Mutating a minibinder against R-phenyllactate dehydratase activator

The target is bacterial R-phenyllactate dehydratase activator: MLVVGIDVGSTSAKAVLFDGRIKVYAIRPTGWSPREAGAEVLAEILDKAGLSRREVAYIVGTGYGRVALNFIDQAVTEITCQARGINYLTGKAGTIIDIGGQDTKVITVNEQGKVVDFVMNDKCAAGTGRFLEVMATAMGMDVDELGSLPKNVNPVNISSMCTVFAESEVISLLAGGVAREEIVAGLHRAVARRVKSMLKNTAPATVVFTGGGAKNEGLRRALAAELGVEVMVPAEPQITGALGAAIIAWEGNGGAVAHN

The starting binder is: DDDDDDDDDDDDSEDEEFEYAYFNYLKALQNLLDAYGDEPSERVRELYRRGRYKLYLENDIEEAIKLFKEAYELIIEELKKKR

Structure prediction before any mutation:
């Protein structure tokens, strides 16, 4: 039996082909049409696997774009899918921090992968990948360069959390001769402090960092420092929602999961 | 030549209208919140938070769209008053 999970987020569409384990996956930009992105990422994983659509028994869709996916068998919320995907990868209760392009989510899960609490950012883009992307552009950097920050850099204080005012603050700091590395460290700390406030100062036991933001090692280090705990990143932090969707499809159709 | 029009499932037309409303209001609202930081009122933020709660946790898409539309309209009015 072969199943698919599809996660159409605001910036990327992801798909996982699953038969009790991850067979293949793909990640594509969402672009202007969530429906097209979902169809294209499905076609891509089928091509990678050398399969036709008829060989897929069931498709679960998730993400904000799931409503556009007229070819799926079931829609499930991304919170449920994230929790299930991380439970498959870790087998542990804990806290999931998902920093995406448009949203940051903090999800508390029990040992069975069930959601027991959920919080998301309710202010501007601060604490998201979009915030860091805009700041990187203001500094003449690629967003990918932010994660290569050297250790032992003293973060400068960034007081503004709204994108417009933070951008002006960053430009002022650059003009004042502050090194870009100190500004980047400050931005990472500002995001990490925002995430910590979403936890309402509760100390988490186990933390898993997901989403596109999890590709940024500097941000992972800032989170670990601010929270006072180790922060784990899955090998493919962007596909965990699609993985959860695939596992739900698998279990709903009589499949058993080897890790749980 | 009526076979194309008469055989079309209303699902495709309804899906496109729903997709348009859903993504346009949500996307526009997110862009305005990103651009204007702390200027939007707590009421705008409450509507946005409730809409995302309906979307991400309760799977209530219709209510989410309604809340996003209300938040969008309110932030536009608030920004006009400040200008």
């Amino acid at each position: 039996m072969l199943v698919v999970g599809i996660d159409v987020g605001s910036t990327s569409a992801k798909a996982v082909l699953f038969d009790g384990r991850i067979k293949v996956y793909a990640i594509r930009p969402t672009g202007w049409s969530p429906r097209e992105a979902g169809a294209e990422v499905l076609a891509e994983i089928l091509d990678k696997a050398g399969l036709s659509r008829r060989e897929v028994a069931y498709i679960v869709g998730t993400g904000y774009g799931r409503v556009a996916l007229n070819f799926i068998d079931q829609a499930v919320t991304e919170i449920t899918c994230q929790a299930r995907g991380i439970n498959y990868l870790t087998g542990k209760a804990g806290t999931i921090i998902d920093i995406g392009g448009q949203d940051t989510k903090v999800i508390t899960v029990n040992e069975q992968g069930k959601v027991v609490d959920f919080v998301m950012n309710d202010k501007c883009a601060a604490g998201t990948g979009r915030f860091l992307e805009v700041m990187a552009t203001a500094m003449g950097m690629d967003v990918d360069e932010l994660g290569s920050l050297p250790k032992n850099v003293n973060p400068v204080n960034i007081s503004s959390m709204c994108t417009v005012f933070a951008e002006s603050e960053v430009i002022s700091l650059l003009a004042g001769g502050v090194a870009r590395e100190e500004i980047v460290a400050g931005l990472h700390r500002a995001v990490a402090r925002r995430v910590k406030s979403m936890l309402k100062n509760t100390a988490p036991a186990t933390v898993v960092f997901t989403g596109g933001g999890a590709k940024n090692e500097g941000l992972r280090r800032a989170l670990a420092a601010e929270l006072g705990v180790e922060v784990m990143v899955p090998a493919e932090p962007q596909i965990t929602g699609a993985l959860g969707a695939a596992i739900i499809a698998w279990e709903g159709n009589g499949g058993a999961v080897a890790h749980n | 030549d009526d076979d194309d029009d008469d055989d079309d499932d209303d699902d495709d037309s309804e899906d496109e209208e729903f997709e348009y409303a859903y993504f346009n209001y949500l996307k526009a609202l997110q862009n305005l919140l990103d651009a204007y930081g702390d200027e939007p009122s707590e009421r705008v933020r409450e509507l946005y938070r409730r809409g995302r709660y309906k979307l991400y946790l309760e799977n209530d898409i219709e209510e989410a769209i309604k809340l996003f539309k209300e938040a969008y309209e309110l932030i536009i009015e608030e920004l006009k008053k400040k200008r």

All structures and outcomes here are computed predictions, untested by experiment.

Is predicted binding up, down or flat after the binder mutations E19I/D38E/L55A?

Result: Up. The starting binder has no reliable placement, but this variant does. I19, in helix 1, packs against target V67 and A68, a nonpolar patch that plausibly suits isoleucine better than glutamate. The backbone of A55, in helix 2, hydrogen-bonds to target R66, while loop residue E38 only grazes the target. This becomes the working design.

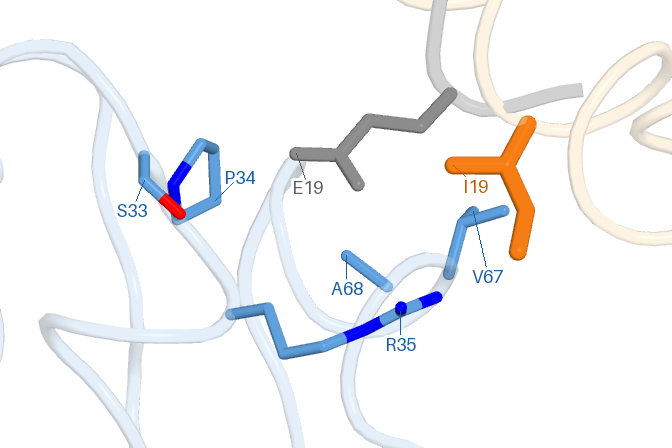
E19I near target V67 and A68, with the old side chain gray, the new one orange and target residues blue. In every panel, a dashed line is a polar contact in that particular model; a bond that most other predictions lack is treated as absent in the text.

Would R45H/Y53R/Y56L/N59D be expected to compromise the binder's hold?

Result: No, the predicted hold tightens. Loop residue D59 turns a hydrogen bond with target R66 into a salt bridge. In helix 2, H45 settles against target K123, perhaps more comfortably than a like-charged arginine. L56 keeps the packing on target Y64 and E78, while R53 largely gives up tyrosine's contact with target F118. The mutations share the credit and are carried forward.

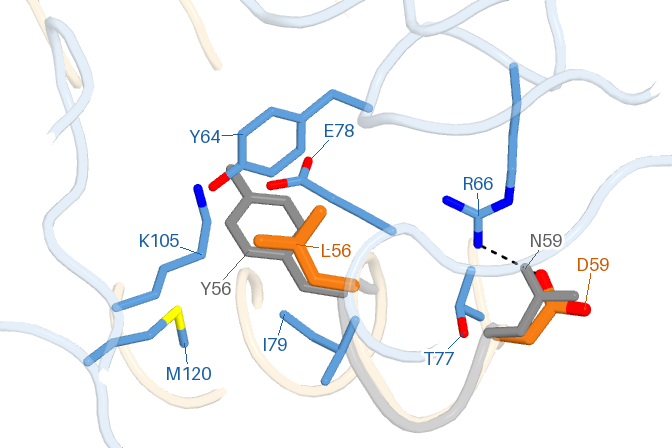
Y56L and N59D near target Y64, R66, T77 and E78.

Does Q30R/Y36K/L57E rate as positive, negative or null for predicted affinity?

Result: Strongly negative, and no reliable pose remains. Q30, in helix 1, had hydrogen-bonded to target S10, and L57, in helix 2, had packed against target I79 and F118. Loop residue Y36 had made little contact. A charge against that hydrophobic pair is a plausible culprit, as is arginine's bulk at 30. The working design stands.

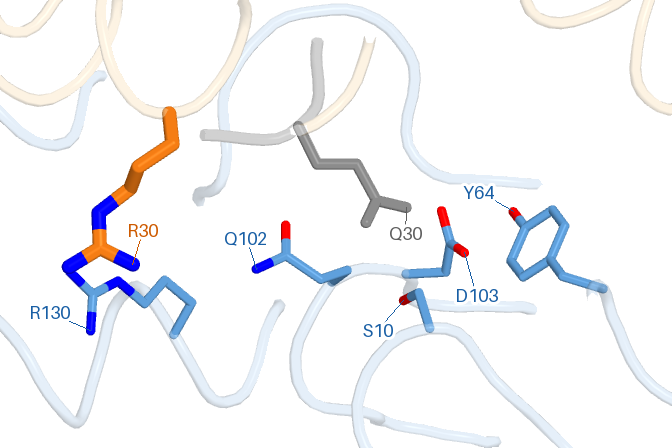
Q30R laid onto the earlier design's pose, near target S10, Q102 and R130.

Is F23W/N24R/L56Q modelled as harmful or helpful to the complex?

Result: Very harmful, leaving the placement uncertain. In helix 1, F23 had rested against target S10, T30, P34 and G65, while N24 only brushed target W32. Q56 puts a polar amide where leucine had packed on target Y64. This variant alone cannot separate these effects, and it is dropped.

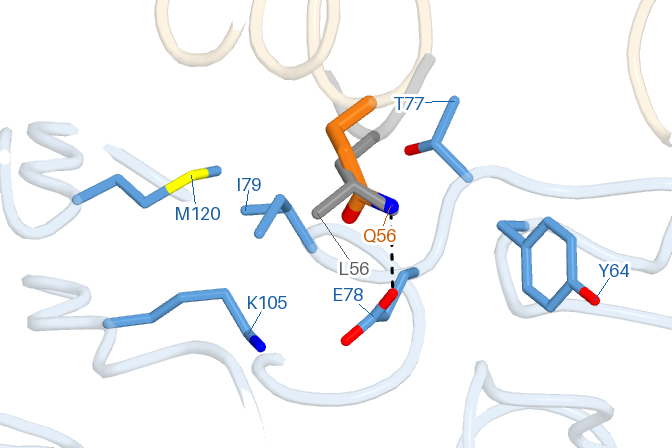
L56Q near target Y64, E78 and K105.

Should Y20Q/R49N/A55D/D59S be predicted to bind worse than the working design?

Result: Yes, far worse, and the pose shifts. D55 gains a salt bridge to target R66, but S59 loses one, and N49, in helix 2, loses the bridge to target D122. Q20, in helix 1, forfeits a faint contact. The new charge pair apparently cannot offset the losses, so nothing is kept.

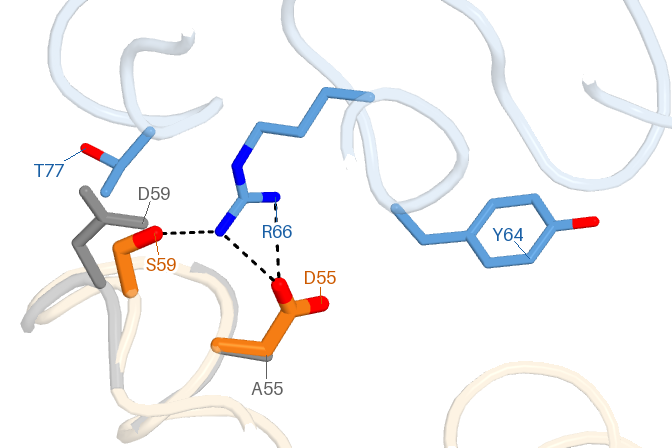
A55D and D59S near target Y64, R66 and T77.

Does predicted binding go up, down or stay flat with F23W alone?

Result: Up. Tryptophan keeps phenylalanine's partners and also reaches target Y64, suggesting that the larger ring fills this site better. The earlier failure of F23W/N24R/L56Q therefore points toward N24R, L56Q or the combination. W23 joins the working design.

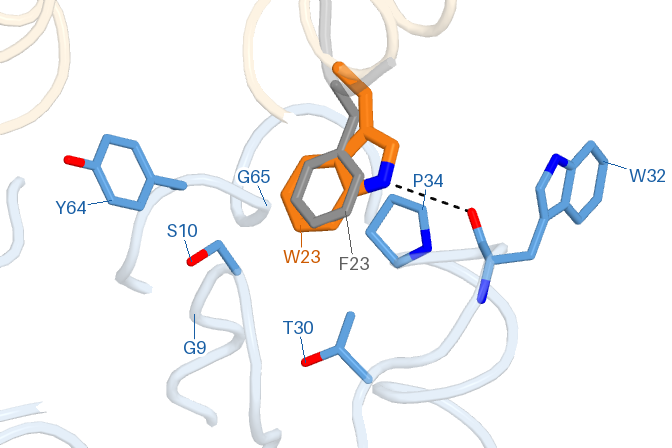
F23W among target S10, T30, P34, Y64 and G65.

Is E16Q/W23Y/Y36L/A55W likely to compromise the modelled hold?

Result: Yes, severely, and the binder has no dependable position. Q16, in helix 1, lacks the charge that paired glutamate with target R35. Y23 shrinks the ring, and W55 may crowd the spot where alanine met target Y64 and R66. Y36 had no lasting contact to lose. The working design is unchanged.

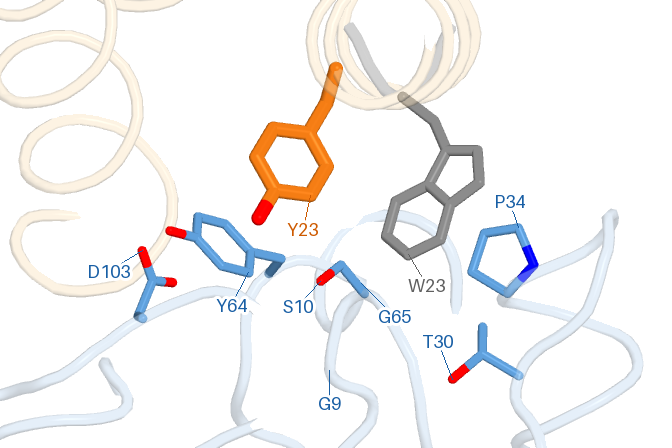
W23Y laid onto the earlier design's pose, near target S10, P34 and Y64.

Is E16K/D34S positive, negative or null for computed affinity?

Result: Strongly negative, with no trustworthy pose. Both acids in helix 1 had formed salt bridges, E16 with target R35 and D34 with target R130. Serine removes one charge and lysine reverses the other, probably adding repulsion. Either could be responsible, and both acids stay.

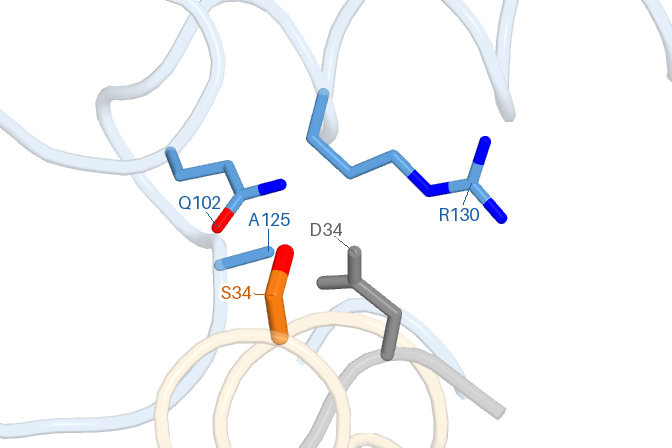
D34S near target Q102 and R130.

Is W23S expected to harm or help the complex?

Result: It does great harm in the prediction, and the pose becomes unreliable. Serine is presumably too small to span the surface between target S10, P34 and Y64. As a lone mutation, it is direct evidence that the model depends on a large side chain here. W23 remains.

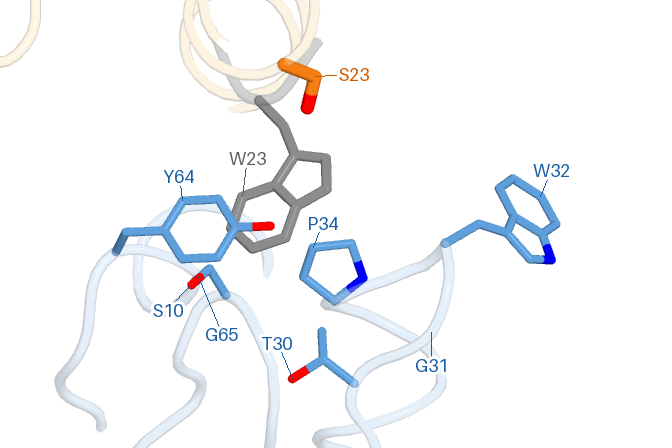
W23S near target S10, T30, P34 and Y64.

Should E39I/I65Y/K81A bind worse than the working design, according to the prediction?

Result: No, it should bind better. Position 39 lies in a loop, and 65 and 81 lie in helix 3. None touches the target consistently before or after, so the contacts do not explain the gain. All three are carried forward.

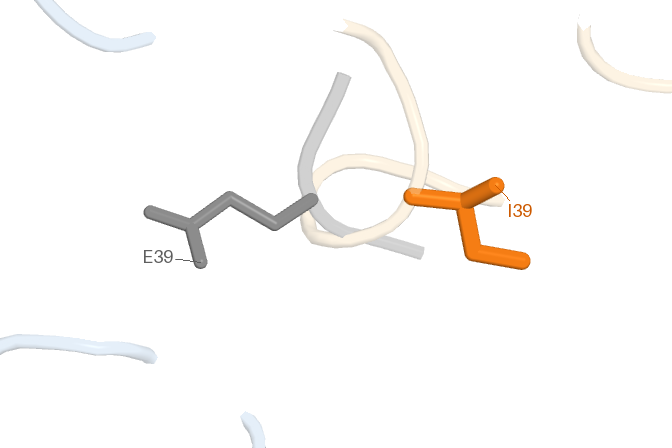
E39I with the old binder laid onto the new pose and no target residue close enough to draw.

After G37P/R52A, is modelled binding up, down or flat?

Result: Up. Loop residue P37 packs against target C124, which glycine only skimmed, and may stiffen the loop. In helix 2, A52 gives up arginine's salt bridge to target D103 and hydrogen bonds to target N121, keeping only target M120. Meanwhile binder H45 gains a hydrogen bond to target D122, and binder Y48 reaches target M120. The smaller residue may let the helix sit closer, though neither mutation is tested alone. Both enter the working design.

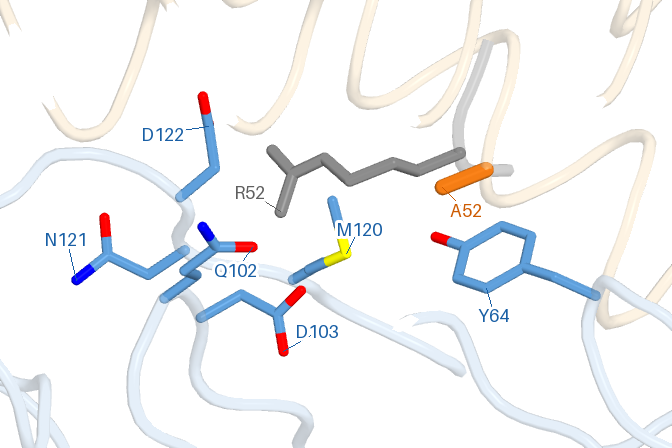
R52A near target D103, M120, N121 and D122.

Would E38R/H45F/F68Y compromise the predicted hold?

Result: Yes, it weakens. F45 still meets target K123 but cannot make histidine's hydrogen bond to target D122. Y68, in helix 3, retains little of phenylalanine's packing on target Y64, and R38 trades target V164 for C162 and F165. The losses seem to outweigh that exchange, and the variant is set aside.

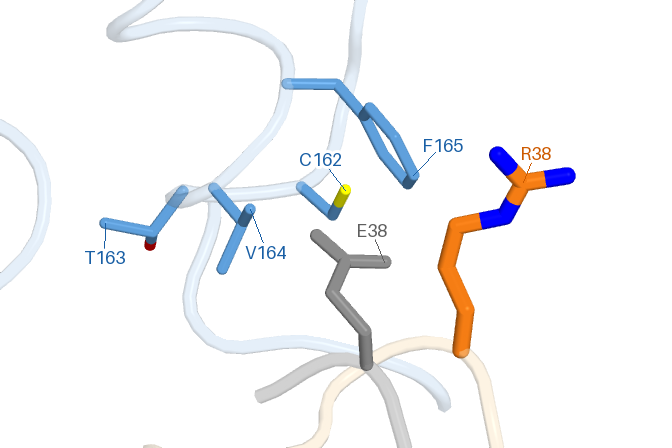
E38R near target C162, V164 and F165.

How does L26M/A52V/D59Y rate for predicted affinity: positive, negative or null?

Result: Strongly negative. Y59 lies against target A75 and T77 but loses the salt bridge to target R66. V52 still meets target M120, yet binder H45 loses its hydrogen bond, perhaps because valine displaces the helix. M26, in helix 1, adds contact with target S10 without rescuing the variant. The working design stands.

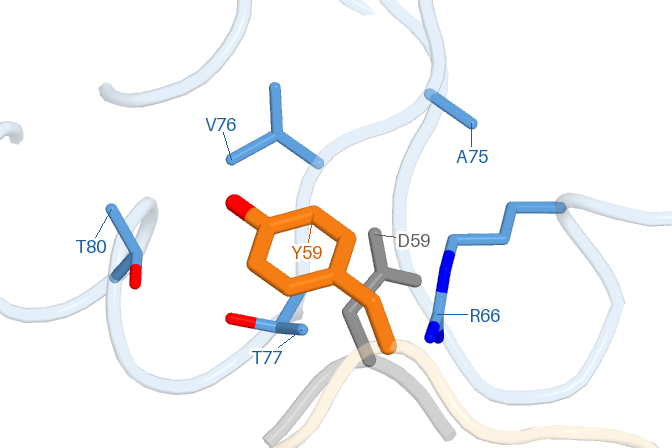
D59Y near target R66, A75 and T77.

Is D34E harmful or helpful to the modelled complex?

Result: Neither; it is roughly neutral. Glutamate preserves the salt bridge to target R130 and adds some packing against it, suggesting that either acid's length serves. With no clear gain, D34 stays.

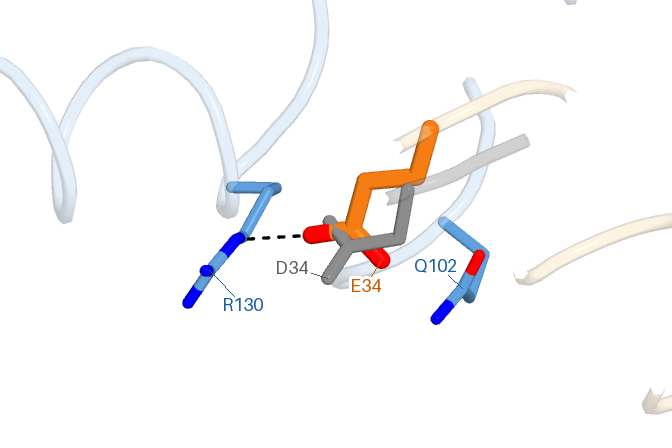
D34E near target Q102 and R130.

Is E16M/L26S/Y48F expected to bind worse than the working design?

Result: Yes, worse. M16 replaces the salt bridge to target R35 with simple packing, and S26 no longer reaches target Y64. F48, in helix 2, keeps tyrosine's contacts with target M120 and D122, so the other two are likelier causes. None is adopted.

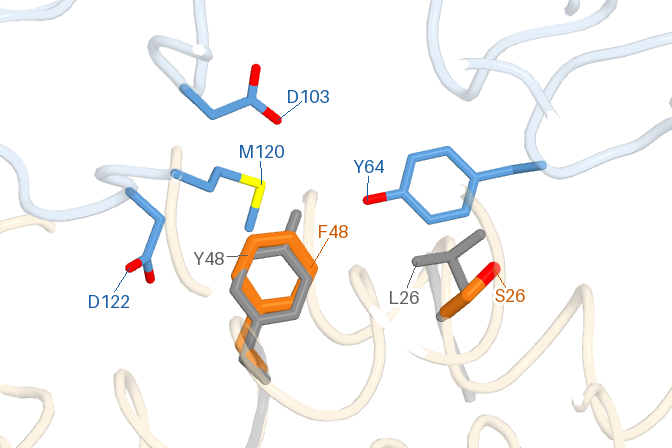
Y48F and L26S near target Y64, M120 and D122.

With Y22H/L26I/A55F/F68W, is predicted binding up, down or flat?

Result: Sharply down. All four positions border target Y64. H22, in helix 1, loses tyrosine's packing there and its hydrogen bond to that residue's backbone. I26 and W68 stay in contact, and F55 spreads onto target R66 and V67. The added bulk apparently does not replace Y22 and may crowd the site. The variant is dropped.

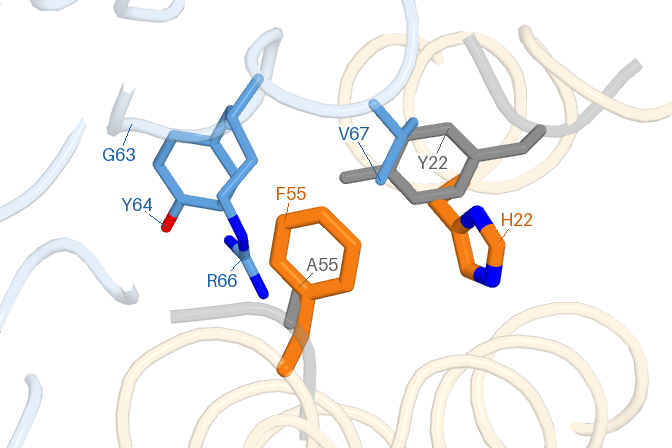
A55F and Y22H near target Y64, R66 and V67.

The best design overall is the one reached with G37P/R52A, which has a confidently modelled interface and is predicted to bind far better than the start: DDDDDDDDDDDDSEDEEFIYAYWNYLKALQNLLDAYPEIPSERVHELYRRGARKALLEDDIEEAYKLFKEAYELIIEELKAKR

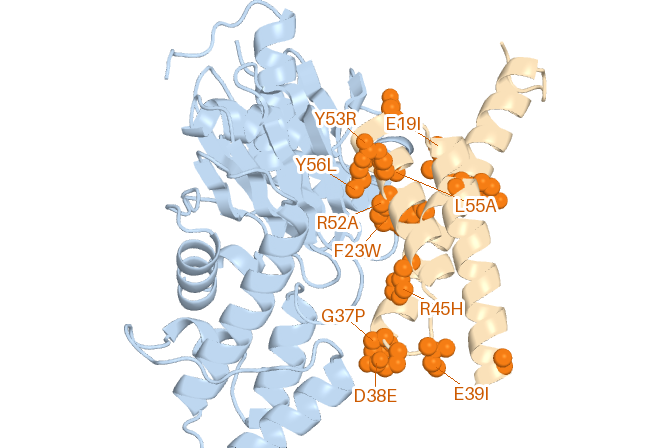
The final complex, with the target pale blue, the binder pale orange and side chains that differ from the start as orange spheres.

For this target, the predictions favor a large aromatic at binder position 23, with tryptophan the best tried. They favor close packing around target Y64 from binder Y22, L26, L56 and F68, along with hydrophobic I19 against target V67 and L57 against target I79 and F118. Around this core, the preferred designs place acids at 16, 34 and 59, facing target R35, R130 and R66. Binder H45 and R49 pair with target D122, and Q30 hydrogen-bonds to target S10. Alanine appears to suit 52 and 55, and proline 37.

The predictions argue most directly against a small residue at 23. On the weaker evidence of grouped mutations, they also disfavor removing those acids, putting polar residues at 26, 56 or 57, and adding bulk at 52 or 55.